# Nanobody substitutions against a TonB-dependent receptor

This site asks a binder to cover exposed tyrosines, an isoleucine and loop prolines while accommodating nearby carboxylates and backbone groups that pay a price for losing water. The target was an alphaproteobacterial TonB-dependent receptor, possibly a single domain of it, and the binder a nanobody.

Target: MADRFSAHADSPEAPATAPYPIVPSDTVELPQVPKGIYVGTGGDLTLRGMRGSADVTYRNLPDASYIAVRAQYVRATGTTATNLIAEA

Starting nanobody: QVQLQESGGGLVQPGGSLRLSCAASGDISSFLIAGWYRQSPGKQRELVATINSRGSAFHVYSVKGRFTISRENAKNAWYLQMNSLKPEDTGVYYCHALDFGRRPSWGQGTQVTVSS

Folding the sequences together gives this model.
Amino acid sequence: MADRFSAHADSPEAPATAPYPIVPSDTVELPQVPKGIYVGTGGDLTLRGMRGSADVTYRNLPDASYIAVRAQYVRATGTTATNLIAEA
Amino acid sequence: QVQLQESGGGLVQPGGSLRLSCAASGDISSFLIAGWYRQSPGKQRELVATINSRGSAFHVYSVKGRFTISRENAKNAWYLQMNSLKPEDTGVYYCHALDFGRRPSWGQGTQVTVSS
């Protein structure tokens, strides 16, 4: 069964099924929309959510923070945080 | 709340091995992500490795192939196996955990010193 249908038992608190390291890009969307993003090394994070019409920048994120947003893009421009892990 | 306790640090010669342990206690649930950071003298704290609740691990490039993070589901514990240690690995190692939707918890730190 496709994992999209198992989402009835899924939640933002449920374990990620396909985590991957994020390569920020101004033009290429994330290969899979995550439940959230783990920020390994703090800084600024610029992203666009699934339903967003514009980019949003989170500033001064601390190390080991977690942003519970379903991002479609994580931009290279405006992102200084590194070691970003998509928890999909 | 949640308390994290590191152990296993110490003095070791270059090329040697150490195994760090982090144990969680207190008012805890399953962790979304657990990990290790380190801080060398005169430097900012840096990520070393993470492991999620499915056992999927991420290691920063500088330790990939030498360090292995692992997790013990039944104990709310995770480990850092450090092999082929180099003097640049010297620092205070901190464990951390991120609960679902909660702020991170941090340990007190354990010293790792790699010198001849």
């Amino acid at each position: 069964m496709a994992d999209r249908f198992s989402a009835h038992a899924d939640s933002p608190e449920a374990p990620a099924t396909a985590p991957y390291p994020i390569v920020p890009s101004d033009t290429v969307e994330l290969p899979q929309v995550p439940k959230g993003i783990y920020v390994g090394t703090g800084g600024d994070l610029t992203l666009r959510g699934m339903r967003g019409s514009a980019d949003v920048t989170y500033r001064n994120l601390p190390d080991a923070s977690y942003i519970a947003v379903r991002a479609q893009y994580v931009r290279a421009t405006g992102t200084t945080a590194t070691n970003l892990i998509a928890e999909a | 709340q949640v308390q994290l306790q590191e152990s296993g640090g110490g003095l070791v010669q270059p090329g040697g091995s150490l195994r760090l342990s982090c144990a969680a206690s207190g008012d805890i649930s399953s962790f979304l992500i657990a990990g290790w950071y380190r801080q060398s003298p005169g430097k900012q704290r840096e990520l070393v490795a993470t492991i999620n609740s499915r056992g999927s691990a991420f290691h920063v490039y500088s330790v990939k192939g030498r360090f292995t993070i692992s997790r013990e589901n039944a104990k709310n514990a995770w480990y850092l196996q450090m092999n082929s240690l180099k003097p640049e690995d010297t620092g205070v190692y901190y464990c951390h955990a991120l609960d679902f939707g909660r702020r991170p918890s941090w340990g007190q730190g354990t010293q790792v010193t790699v010198s001849s």

All structures and binding outcomes were estimated by computation, and none was measured. Numbering runs sequentially along each chain, without an antibody scheme. Substitutions always refer to the binder, and each trial was made on, and compared with, the best design so far.

## Trial 1: I33R + N52L

I33→R + N52→L was computed to be strongly unfavorable. In CDR1, I33 had rested against target Y38 and E87, while N52 in CDR2 only grazed target P19 and E87. The variant could not be placed reliably, and neither substitution could be blamed alone.

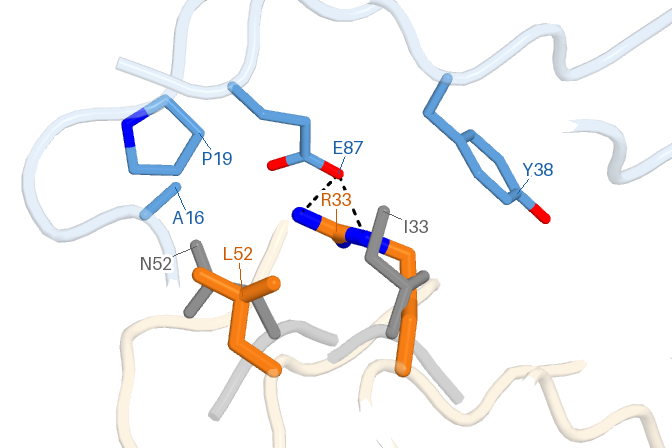
I33→R + N52→L near target A16, P19, Y38 and E87, with old side chains gray, new ones orange and target residues blue. Only one of the repeated predictions is pictured each time, with dashes for its possible hydrogen bonds; the description keeps to bonds found in a majority of the models.

## Trial 2: L32V + P104R

The calculation disfavored L32→V + P104→R. CDR1's L32 had leaned on target Y66, whereas CDR3's P104 had no stable contact. Shortening the leucine or freeing the proline's backbone could have mattered, but the binding mode became too uncertain to tell.

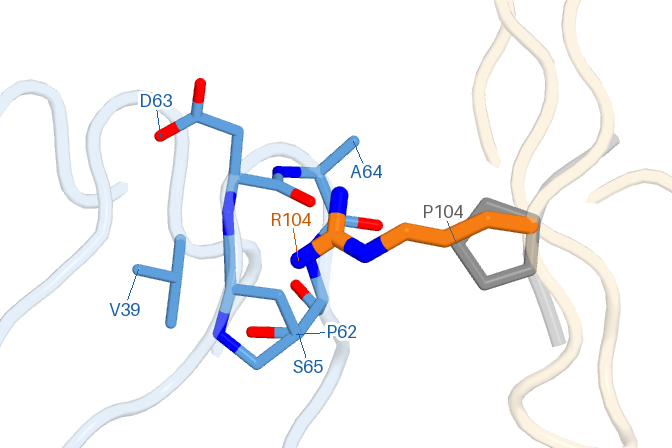
P104→R overlaid on the earlier pose, near target V39, D63, A64 and S65.

## Trial 3: F58R

F58→R gave a large predicted loss. This CDR2 ring had covered target P21 and I85, and no dependable arrangement emerged without it. A flexible, charged side chain probably suited that nonpolar patch poorly.

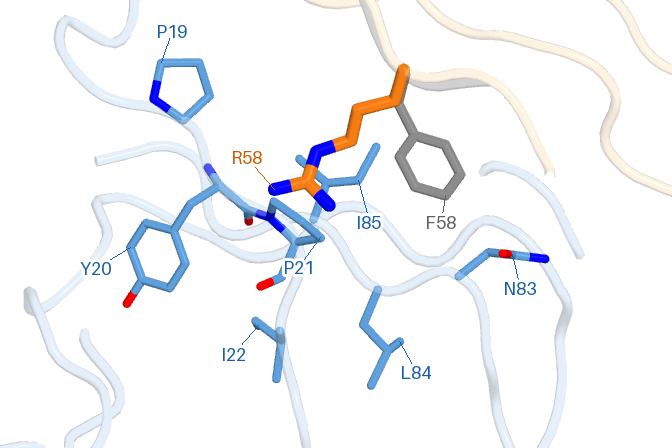
F58→R overlaid on the earlier pose, near target P19, P21 and I85.

## Trial 4: I33T

I33→T was strongly disfavored by the calculation, which left the complex uncertain. Threonine keeps isoleucine's branching but is smaller and polar, suggesting that nonpolar bulk against target Y38 and E87 mattered.

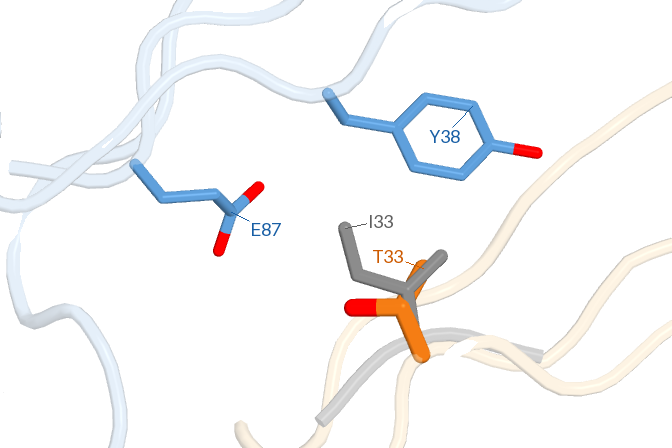
I33→T overlaid on the earlier pose, beside target Y38 and E87.

## Trial 5: I33E + F100Y

A large predicted loss followed I33→E + F100→Y. Glutamate would bring negative charge beside target E87, while CDR3's F100 had only brushed target E13. Repulsion was plausible, but the paired substitutions and an unreliable model left the cause open.

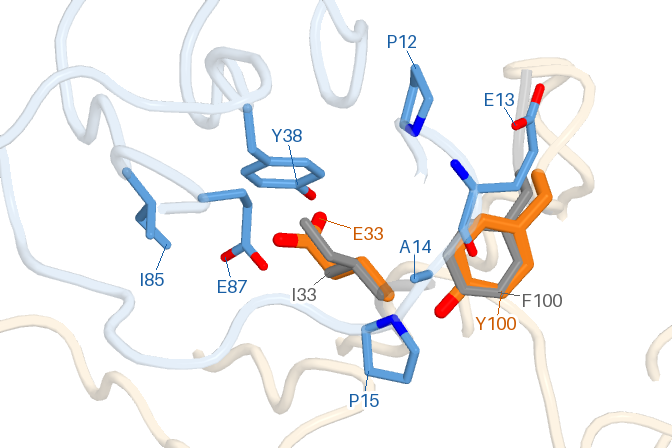
I33→E + F100→Y overlaid on the earlier pose, near target E13, Y38 and E87.

## Trial 6: F100W

F100→W was computed to be very unfavorable. Losing a glancing contact with target E13 did not explain this. The larger ring may have crowded its surroundings, though no trustworthy pose was available to check.

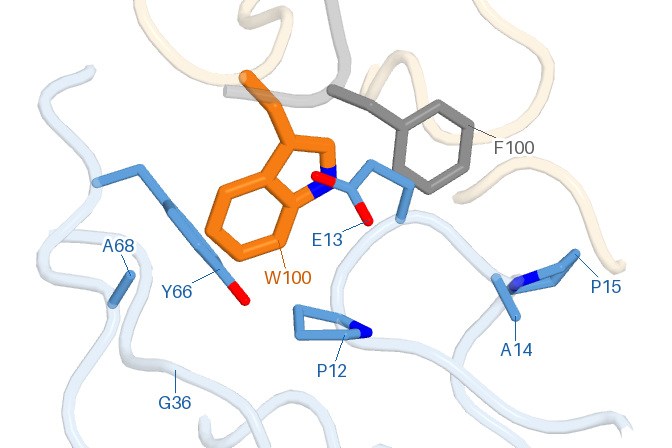
F100→W overlaid on the earlier pose, near target E13, P15 and Y66.

## Trial 7: F100V

F100→V left predicted binding about the same and was not kept. Valine made no lasting target contact, while binder R54 picked up target F5. Position 100 apparently tolerated shrinking better than enlargement.

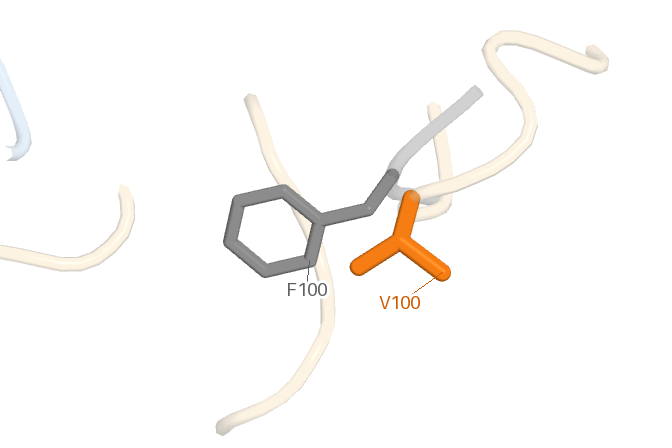
F100→V with the old binder overlaid on the new pose and no target residue close enough to draw.

## Trial 8: S56R

S56→R was computed to be neutral and was set aside. In CDR2, serine had contacted target P19; arginine kept that contact, reached T17 and hydrogen-bonded to its backbone. The cost of ordering a long side chain may have offset these additions.

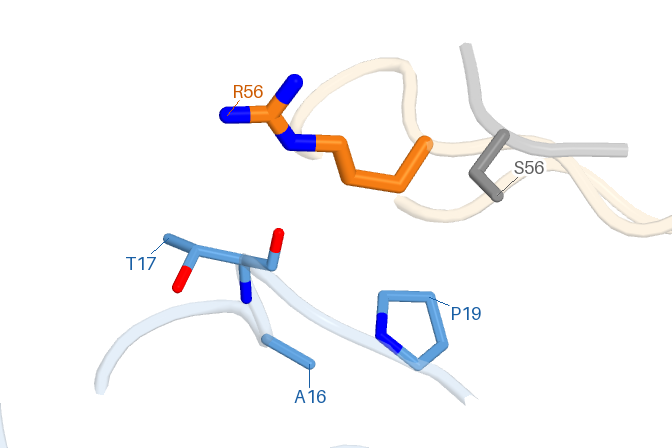
S56→R beside target A16, T17 and P19.

## Trial 9: L32I + S56M

L32→I + S56→M brought a predicted loss. The original residues had met target Y66 and P19, respectively. Both replacements were hydrophobic, yet the variant's position was poorly defined, and their effects could not be separated.

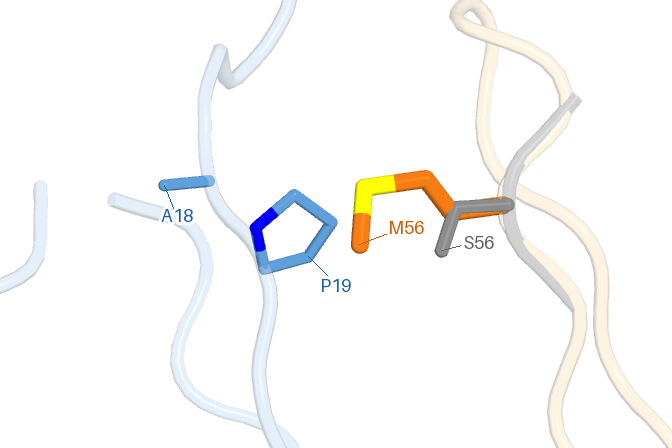
S56→M overlaid on the earlier pose, near target A18 and P19.

## Trial 10: R54G

The calculation favored R54→G, which became the best design so far. CDR2's arginine had lain against target P15, which glycine hardly reached. However, binder S56 gained a hydrogen bond to the target A16 backbone and a contact with T17. Less bulk or greater backbone freedom probably let the loop settle against the target.

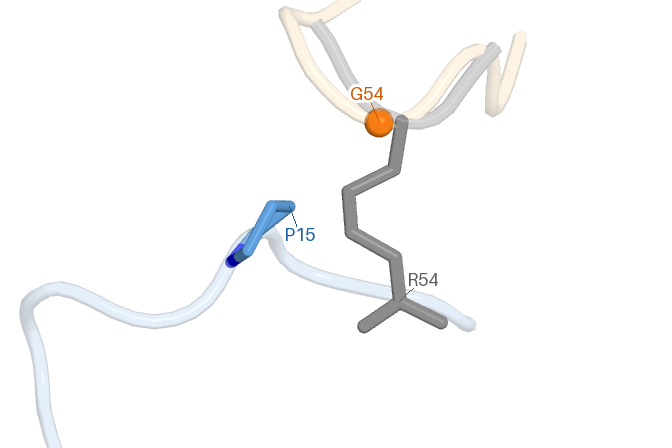
R54→G beside target P15, with the old binder overlaid on the new pose.

## Trial 11: F58Y

F58→Y made no appreciable predicted difference, so phenylalanine stayed. Tyrosine covered the same target residues, P21 and I85, suggesting that the ring did the work and the hydroxyl added little.

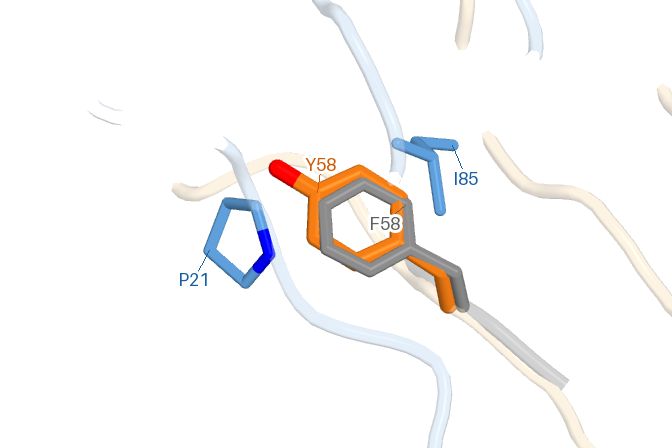
F58→Y against target P21 and I85.

## Trial 12: T50I

T50→I was computed to be favorable and was carried forward with G54. In the preceding design, this CDR2 threonine had contacted target Y38; isoleucine spanned both Y38 and I85. Fuller nonpolar coverage apparently outweighed a lost contact between binder R102 and target Y66.

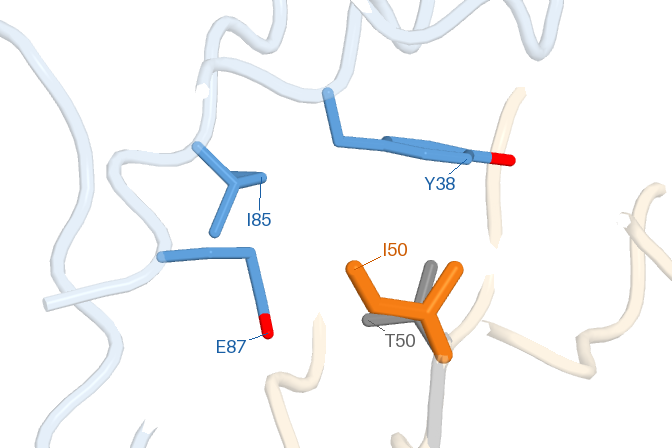
T50→I near target Y38, I85 and E87.

## Trial 13: N52K + S56F

N52→K + S56→F produced a large predicted loss. By this stage, both original residues hydrogen-bonded to the target A16 backbone, and N52 also to E87. Lysine formed a salt bridge with E87 and both replacements touched target P19, but those hydrogen bonds disappeared.

The binder shifted: L32 and I33 left target Y66 and I33 left E87, although R102 regained Y66. The new charge pair seemed unable to replace the fit of the small polar residues.

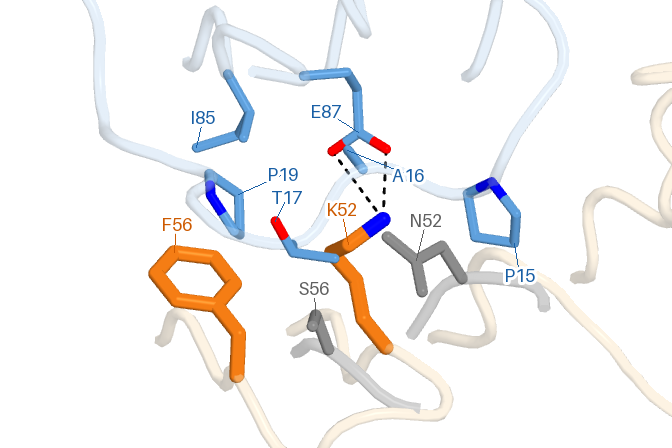
N52→K + S56→F near target A16, T17, P19 and E87.

## Trial 14: I50T + F58N

I50→T + F58→N was disfavored by the calculation. Position 50 lost target I85 and position 58 lost P21, while binder R102 returned to target Y66. Both substitutions reduced nonpolar coverage, but since the first undid an earlier predicted gain, asparagine's own cost was unclear.

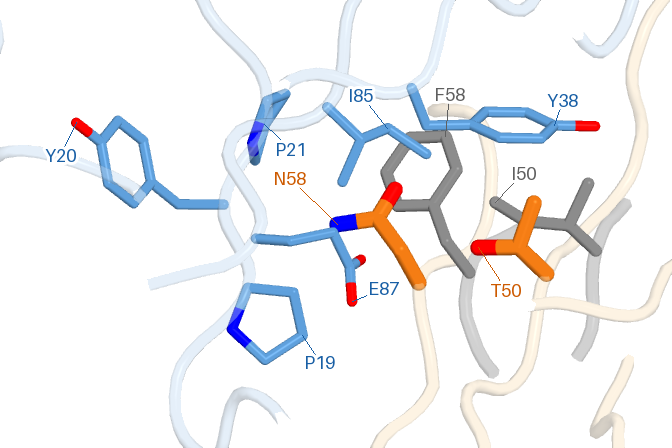
I50→T + F58→N near target P21, Y38 and I85.

## Trial 15: L32F + R102F

L32→F + R102→F yielded a predicted gain, and both were kept. F32 maintained leucine's contact with target Y66. In CDR3, where R102 had lacked a steady partner, F102 met target Y66 and A68, while framework L47 lost target N83. Surrounding the tyrosine with aromatic rings plausibly helped, but neither substitution was tested alone.

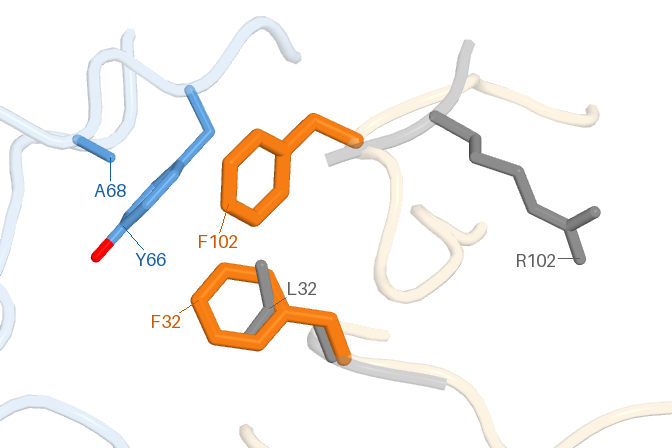
L32→F + R102→F beside target Y66 and A68.

## Trial 16: S53F

S53→F was neither favored nor disfavored by the calculation and was not retained. The CDR2 serine had skimmed target P15, and phenylalanine lay more fully against it. Extra contact with this loop apparently offered little.

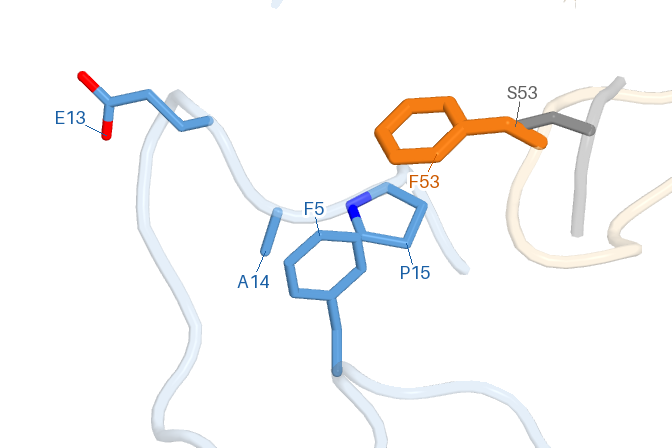
S53→F near target F5, E13 and P15.

## The resulting design

The best design overall came from trial 15 and carried L32→F + T50→I + R54→G + R102→F. Its predicted binding was far better than that of the start, with a confidently modelled interface.

Final nanobody: QVQLQESGGGLVQPGGSLRLSCAASGDISSFFIAGWYRQSPGKQRELVAIINSGGSAFHVYSVKGRFTISRENAKNAWYLQMNSLKPEDTGVYYCHALDFGFRPSWGQGTQVTVSS

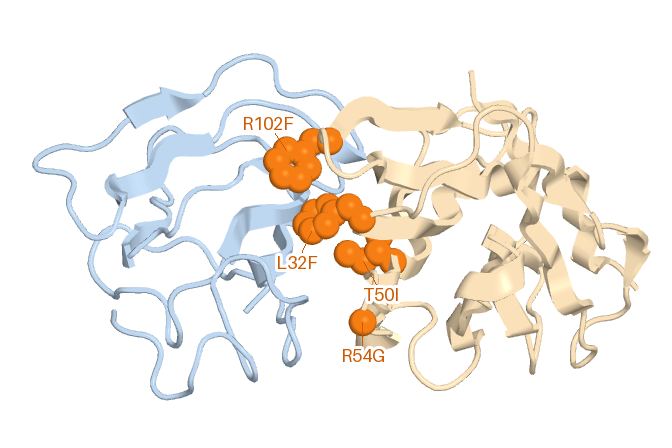
The final complex, with the target pale blue, the binder pale orange and side chains that differ from the start as orange spheres.

## What this target wants from a binder

The predictions favored nonpolar coverage of the target's strands: binder I33 and I50 around target Y38, I50 reaching I85, and phenylalanine or tyrosine at binder 58 over target P21 and I85. Binder F32 and F102 were favored as a pair around target Y66. In CDR2, the calculations preferred glycine at 54, with small polar N52 and S56 bonding to the target A16 backbone and N52 also to E87.

Unvaried binder residues completed the modelled interface. Y37 and H96 hydrogen-bonded to target Y38, and Y37 also to the G40 and A64 backbone. R45 formed a salt bridge with target D63, while L47, L98 and W106 lay along the target surface formed by Y38, G40 and A64.

The predictions argued against polar or charged residues at binder 33, arginine at 58, tryptophan at 100, and lysine at 52 combined with phenylalanine at 56. Added contacts with the target's P15–P19 loop from larger side chains at 53 or 56 brought no predicted gain.